The target is a YdhG-like domain-containing protein from the bacterium Actinotalea; the sequence shown may be one domain of it.

Target sequence: MATRKPPAHRPEEVDAYLAALPVGQRDALDALRRQIRDVAPAATERVAYGVPSFHHDGPLVSYGAFRNHVSLVSQSPALIRRLADRLTGLDVSGSTIRFAPESPLPPEVVELVVRERLAENAARREARETGRTRGTAD

Starting nanobody sequence: QVQLVESGGGLVQSGDSLRLSCTASGRTFSTFGMGWYRQAPGKRRELVADISTDGDTYYADSVKGRFTISRDNTKDTVYLQMNSLKPEDTAVYYCNALDSSDGEFYWGKGTQVTVSS

Predicted starting complex, target first:
């Protein structure tokens, strides 16, 4: 099958990032990576912004190990605010859901965030296709 | 909260150069990975370039050799130098950032670049 637009798909960069982590963080993020891939199998991945990142119709999600935690980065603060009732009890800040490696996110939360990001990216693409702009004459 | 403000867009002719700037306010820029994306009407938002906190760069194939991303942490600014512009570079250009210290992610509002033939 010929690919007409080569994607920026560099899973070996993500493999190297994960391999460099302490085993607890590595196992937690490897599981998260698989969960995201299951929901968005067409998404491409590489290291962007210094962390593993998925792309589908634009940036999708990032995830990584940070000083005292691991995170799923939704890349959409508006999404996190909209889903607040579904994220009760989780450690959220801005676009990010933080968790301890030994306390993985519920799979249904990961699925919800990724599906909603896919929908946001699709809606943004559709709005541009209709010629709609945010700029207005004042 | 962090705000990202793009500037430097405009209307130019094919073959011209432009330099986009994106300035962060509100927090220390040095922990930010920065990126430039663009979106033309009817097209997906696509990566143009990104730059890590350590200065490592990545470019989309369509812009390699023509565009250069750079950063100046003393001015809290990332730049996109765009040379040899083509009509297909016409798009709204967005900067974005991920704060590597806490995982927070930000988008700018975008700046229009239009390249006439």

Structures and outcomes alike are computed, not measured: every call of better or worse binding here rests on how the interface scores in a predicted structure.

Q: The first design carries Y58F. Tyr58 of the nanobody, counting straight along the chain, sits in CDR2 and lies against Ala8, Arg10 and Arg46 of the target. The mutation removes only the hydroxyl and keeps the ring. How does it compare with the starting sequence?

A: It is a better predicted binder, so Phe58 is carried forward into the parent sequence. Phe58 keeps all three of the old contacts. Elsewhere, a hydrogen bond from the nanobody's Tyr37 to the target's Tyr49 disappears. A likely reason for the gain is that the tyrosine hydroxyl has no hydrogen bond to the target in the model, so a plain ring suits the spot better.

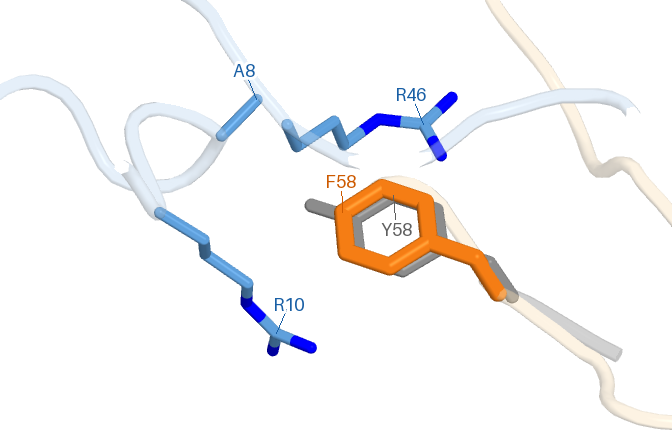
Y58F in close-up, with the old side chain in gray, the new one in orange and target residues Ala8, Arg10 and Arg46 in blue. The close-ups each come from a single predicted structure, whose polar contacts are dashed; the discussion ignores those that don't recur across predictions.

Q: The next design makes F58I at the same CDR2 position. In the parent sequence, Phe58 rests on the target's Ala8, Arg10 and Arg46. Isoleucine is also greasy, but branched and without a ring. Does it serve as well?

A: No, it ranks far worse in predicted binding, and the parent sequence keeps Phe58. The model finds no placement it can trust, so there are no new contacts to read. Perhaps a flat aromatic ring covers the two arginine side chains in a way that a small branched one cannot.

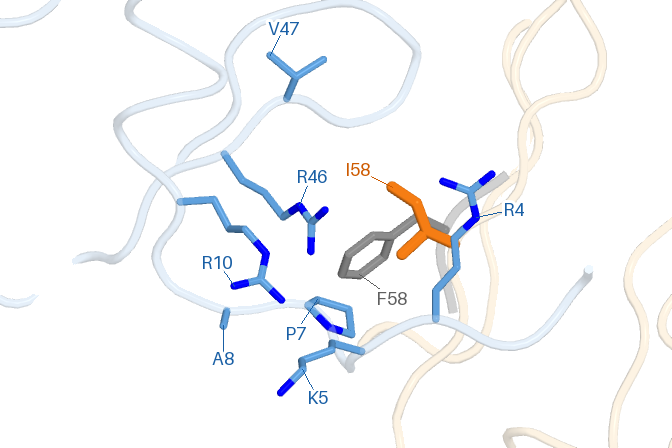
F58I in close-up, with Arg10, Arg46 and neighboring residues of the target.

Q: Now the change moves to CDR3, with S100Y. Ser100 is small and only grazes the target's Phe66. Tyrosine brings a large ring and a hydroxyl. What happens?

A: This design is a far poorer predicted binder, and the parent sequence stays as it was. Yet Tyr100 gains contacts: it hydrogen-bonds to the backbone of Tyr49 and Gly50 and lies against Tyr49, Gly50 and Val51. Nearby, Tyr37 regains its hydrogen bond to Tyr49, and the nanobody's Asp50 now touches Ala48 and Tyr49. The contacts do not explain the drop; a longer list of them is evidently no guarantee of a better ranking.

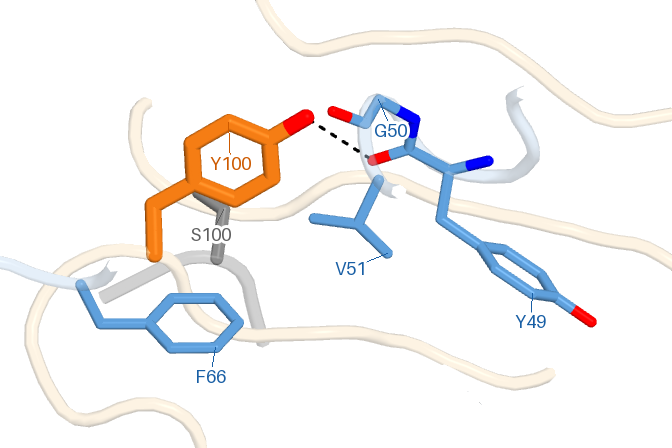
S100Y in close-up, with Tyr49, Gly50, Val51 and Phe66 of the target.

Q: At the far end of CDR3, a design tests F105H. Phe105 nestles against Tyr49, Val73 and Gln75 of the target. Histidine keeps a ring, but a smaller and more polar one. Can it take over?

A: Predicted binding falls sharply, and Phe105 stays in the parent sequence. No dependable pose emerges, so the fate of the three contacts is unknown. A plausible reason is polarity: histidine is less at home than phenylalanine beside a valine and a tyrosine ring.

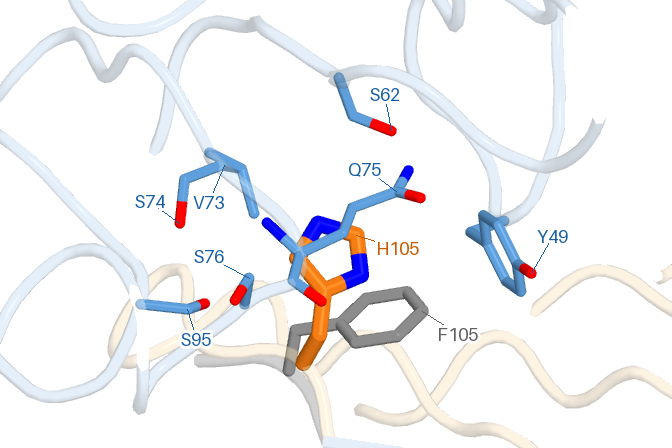
F105H laid onto the parent pose, with Tyr49, Val73, Gln75 and nearby target residues.

Q: The start of CDR3 comes next, with N96F. Asn96 both hydrogen-bonds to the target's Tyr49 and lies against it. Phenylalanine could offer ring-to-ring contact but has no polar group. Is that a fair trade?

A: Not according to the prediction: the design ranks far worse and is set aside. The model does not commit to a binding pose, which leaves no contacts to compare. Phenylalanine's side chain cannot hydrogen-bond to Tyr49 as asparagine's can, and that loss may be part of the cost.

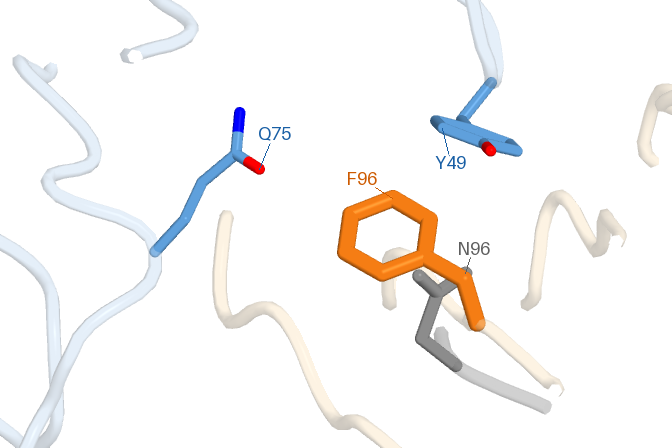
N96F in close-up, with Tyr49 and Gln75 of the target.

Q: What if the ring at this position carries a hydroxyl? The next design has N96Y, again replacing the Asn96 that touches and hydrogen-bonds to the target's Tyr49.

A: The result is again a far poorer predicted binder, and Asn96 remains. Here too the pose is too uncertain to yield contacts. Since tyrosine can form hydrogen bonds, polarity alone does not seem to be enough; its much larger size may be what this position cannot take.

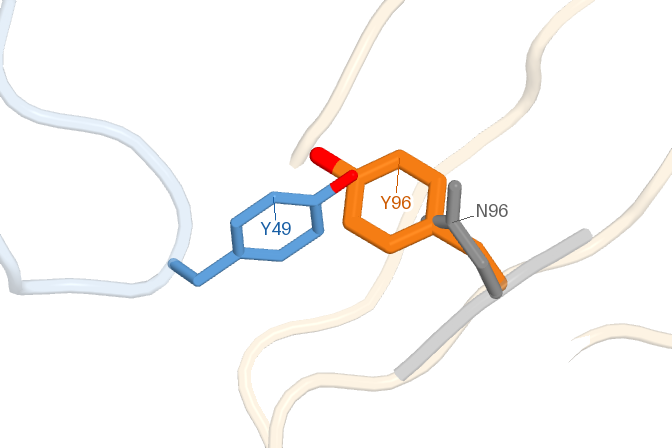
N96Y laid onto the parent pose, with Tyr49 of the target.

Q: Back at position 100 in CDR3, a design carries S100R. The parent sequence still has Ser100, which makes only slight contact with the target's Phe66. Arginine is long, flexible and positively charged. How does it fare?

A: This one ranks better, and Arg100 joins Phe58 in the parent sequence. The new side chain lies along Gly50 and Val51 of the target, and the nanobody's Trp107 picks up contacts with Ala137 and Asp138. The likely benefit is reach: a long side chain covers target surface that serine leaves bare.

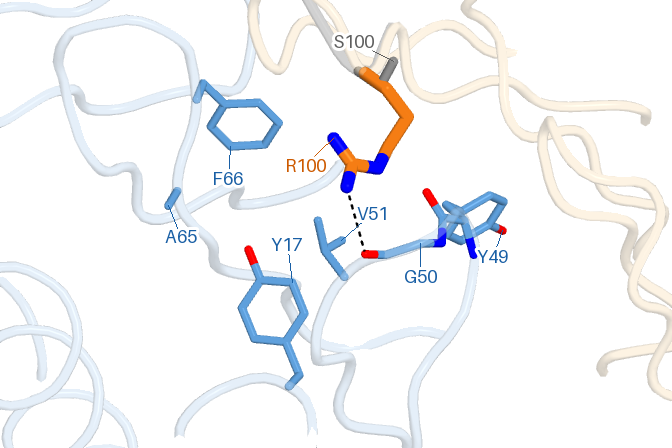
S100R in close-up, with Gly50, Val51, Phe66 and nearby target residues.

Q: With Arg100 in place, a design makes F58Y, restoring the original CDR2 residue. Phe58 touches the target's Ala8, Arg10 and Arg46. Does the hydroxyl matter in this new setting?

A: It does: the design is a poorer predicted binder, and Phe58 is kept. Tyr58 still rests on Arg10 and Arg46 but loses Ala8. Farther off, Asp61 of the nanobody lets go of Pro7, and Trp107 of Ala137. As before, the hydroxyl has no hydrogen bond to the target in the model, which fits the idea that it is a burden here.

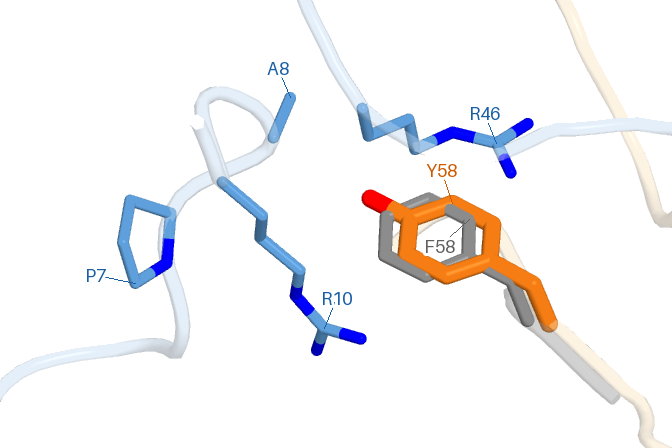
F58Y in close-up, with Pro7, Ala8, Arg10 and Arg46 of the target.

Q: Phe105, at the end of CDR3, is tested again, this time with F105L. It sits against Tyr49, Val73 and Gln75 of the target. Leucine stays greasy but gives up the ring. Is greasiness sufficient?

A: Apparently not, as the design ranks far worse and the parent sequence is unchanged. Leu105 holds on to Val73 alone. Contacts elsewhere go too: Asp61 with Pro7, Tyr94 with Ala137, and Trp107 with Asp138. Leucine is smaller than phenylalanine and has no flat ring, which probably leaves Tyr49 and Gln75 uncovered.

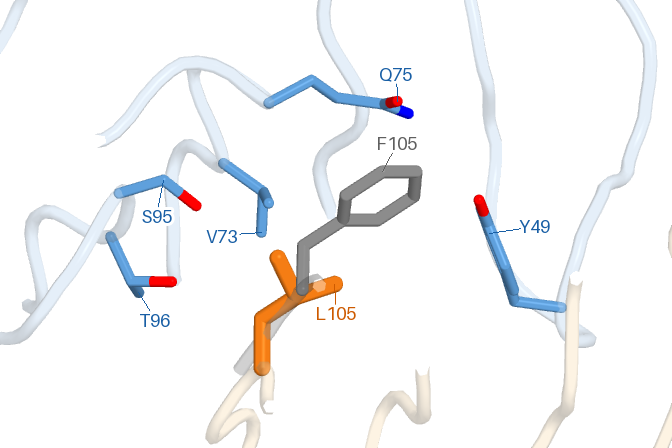
F105L in close-up, with Tyr49, Val73, Gln75 and nearby target residues.

Q: Does position 100 need its positive charge? A design with R100L asks this by swapping the CDR3 arginine, which lies on the target's Gly50 and Val51, for a shorter, uncharged side chain.

A: The two are level in predicted binding, and with no gain to carry forward, Arg100 stays. Leu100 makes only light contact with Tyr49, Val51 and Phe66. The charge therefore does not look essential, perhaps because Arg100 has no salt bridge to the target in the model.

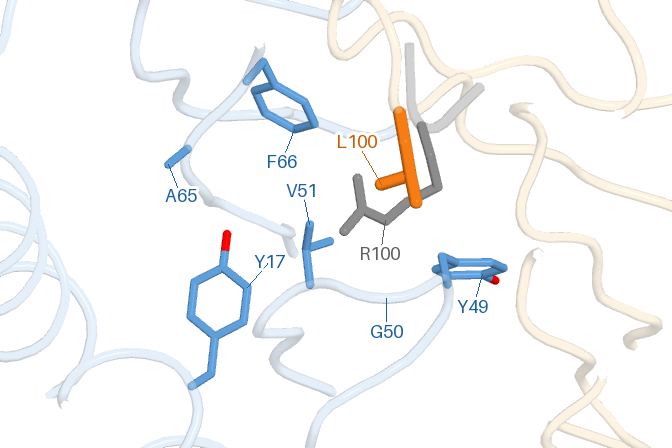
R100L in close-up, with Tyr49, Gly50, Val51, Phe66 and nearby target residues.

Q: In the early part of CDR3, Leu98 is in contact with Tyr49 and Phe66 of the target. The next design carries L98D, putting a negative charge where a greasy side chain was. What is the effect?

A: Predicted binding is far worse, and Leu98 stays. The model offers no pose firm enough to show where Asp98 goes. The likely trouble is charge: an acidic group gains little from two aromatic neighbors and is costly to bury.

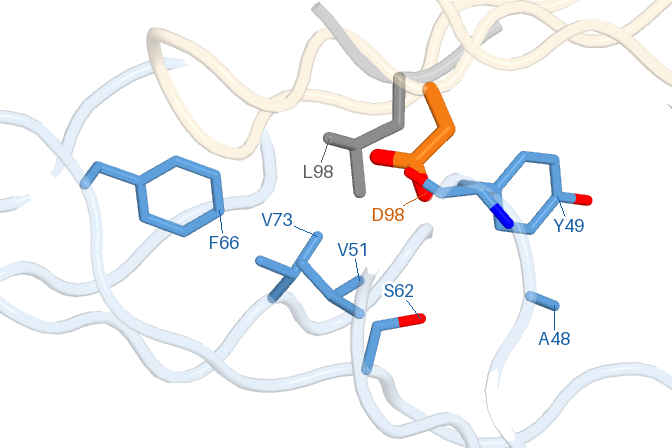
L98D laid onto the parent pose, with Tyr49, Phe66 and nearby target residues.

Q: CDR1 gets its turn with G33W. Gly33 has no side chain and comes only just within reach of the target's Tyr49. Tryptophan is the largest residue available. Does filling the space help?

A: The design is a far poorer predicted binder, so Gly33 remains. Trp33 does lie against Tyr49 and Gly50, and Tyr37 now touches and hydrogen-bonds to Tyr49. In exchange, Tyr37 loses His55, Arg45 loses Ala137 and Phe58 loses Arg10. The bulk may be pushing neighboring parts of the interface out of place.

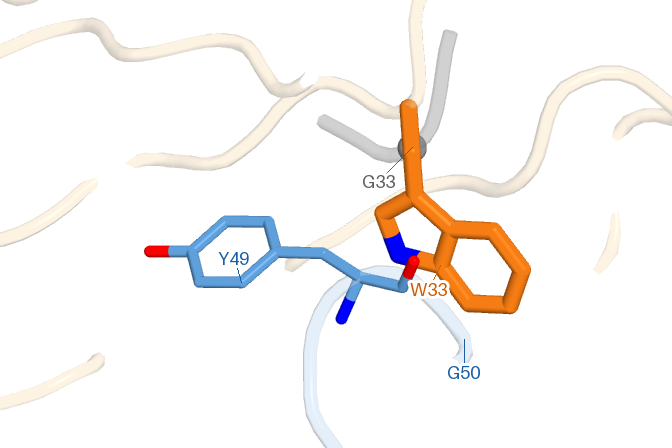
G33W in close-up, with Tyr49 and Gly50 of the target.

Q: Position 96 in CDR3 is changed once more, with N96W. Asn96 still contacts the target's Tyr49 and hydrogen-bonds to it. Can a still larger ring find a place?

A: The design ranks far worse, and the parent sequence keeps Asn96. Once again, the predicted pose is too unsure to interpret. Tryptophan, like phenylalanine and tyrosine, is much bulkier than asparagine, so crowding is a reasonable guess.

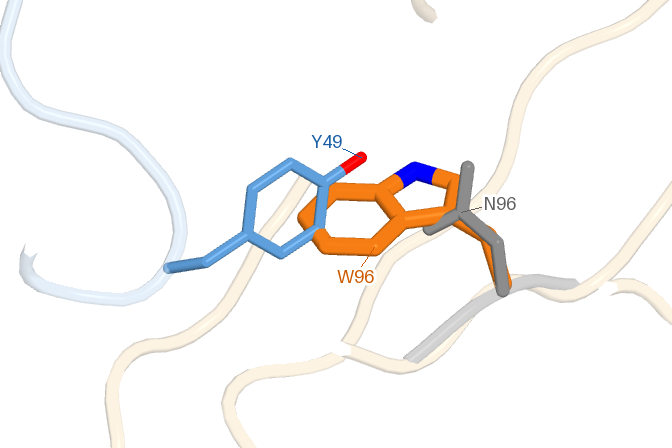
N96W laid onto the parent pose, with Tyr49 of the target.

Q: Next to Arg100 in CDR3 sits Ser101, which has only a glancing contact with Phe66 and Arg67 of the target. A design with S101D adds a negative charge there. What changes?

A: It is a better predicted binder, and Asp101 enters the parent sequence beside Phe58 and Arg100. Residue 101 now forms a backbone-to-backbone hydrogen bond with Arg67, which does not involve the new side chain. Arg44 of the nanobody gains contact with Arg125, while Arg45 loses Ala137. A negative charge near the positive Arg67 may also help, though the model shows no salt bridge between them.

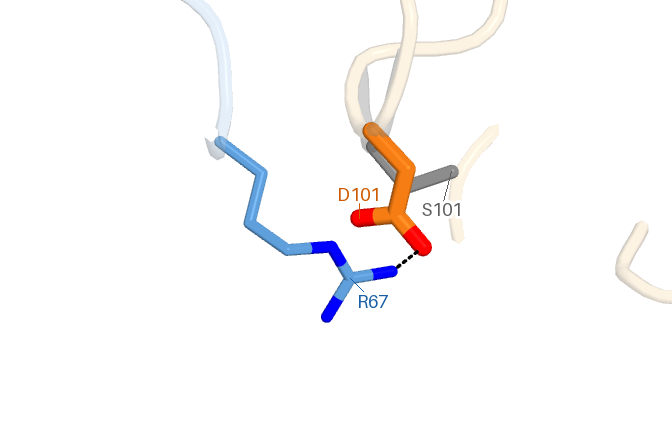
S101D in close-up, with Arg67 of the target.

Q: Gly103, also in CDR3, hydrogen-bonds through its backbone to the target's Thr96. The next design has G103V, which adds a branched side chain at this point. Is there room for it?

A: Probably not: the design ranks far worse in predicted binding, and Gly103 stays. No trustworthy pose results, so it is unclear whether the hydrogen bond survives. Valine is bulkier than glycine and restricts the backbone more, either of which could disturb this close contact.

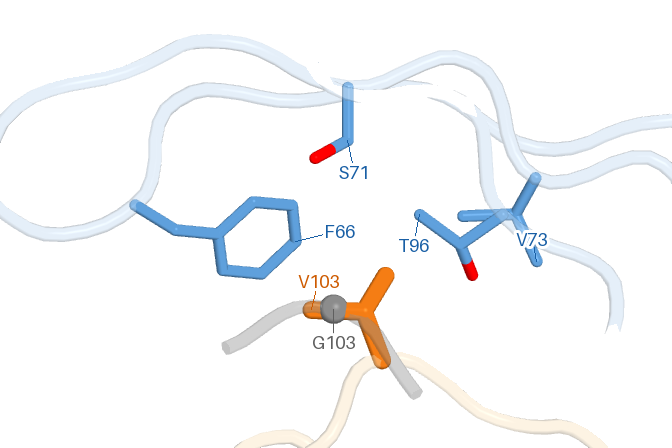
G103V in close-up, with Phe66, Ser71, Val73 and Thr96 of the target.

Q: One more side chain is tried at position 100, with R100F. Arg100 lies on the target's Gly50 and Val51, and phenylalanine would replace it with a stiff, uncharged ring. Does it hold its own?

A: It is a far poorer predicted binder, and Arg100 is kept. The model gives no reliable pose, so no contacts explain the fall. Losing the charge is unlikely to be the whole story, because leucine ranks level with arginine here; the bulky ring itself may be the problem.

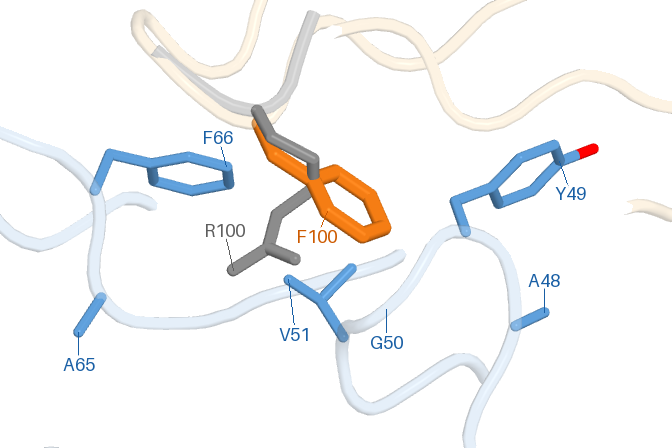
R100F laid onto the parent pose, with Gly50, Val51, Phe66 and nearby target residues.

The best design of the series combines Y58F, S100R and S101D, and it ranks far better in predicted binding than the starting sequence.

Final nanobody sequence: QVQLVESGGGLVQSGDSLRLSCTASGRTFSTFGMGWYRQAPGKRRELVADISTDGDTFYADSVKGRFTISRDNTKDTVYLQMNSLKPEDTAVYYCNALDRDDGEFYWGKGTQVTVSS

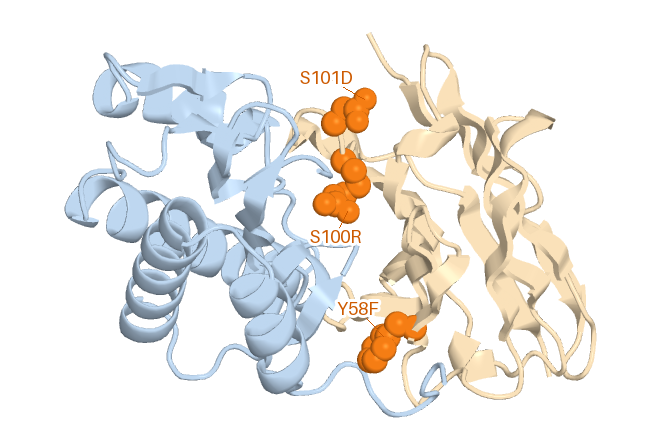
The whole final complex, with the target in pale blue, the nanobody in pale orange and the side chains that differ from the start as orange spheres.

What does this target want from a binder? The predictions favor an aromatic, hydroxyl-free side chain at position 58, over the target's Arg10 and Arg46: phenylalanine outranks tyrosine in two settings, and isoleucine does far worse. They favor phenylalanine at 105, against Tyr49, Val73 and Gln75, where neither a polar ring nor a greasy chain without one suffices. At 96, a compact asparagine that can hydrogen-bond to Tyr49 is preferred to any of three large aromatics. Leu98 should stay greasy, or at least not become acidic.

Position 100 accepts a long or flexible side chain, with arginine and leucine level, but both aromatics tried there rank far worse. At 101, aspartate beats serine, though whether its charge or the altered backbone contact matters more is unsettled. Glycine is favored at 33 and 103, where the one larger residue tried at each is costly.

The final model also shows salt bridges from the nanobody's Arg44 to Asp57, Asp50 to Arg46 and Glu104 to Arg98. None of these was tested by mutation, but opposite charges make them sensible contacts to preserve. Above all, the predictions advise against adding bulk simply to gain contacts: Tyr100 and Trp33 both touch more of the target than the residues they replace, and both rank far worse.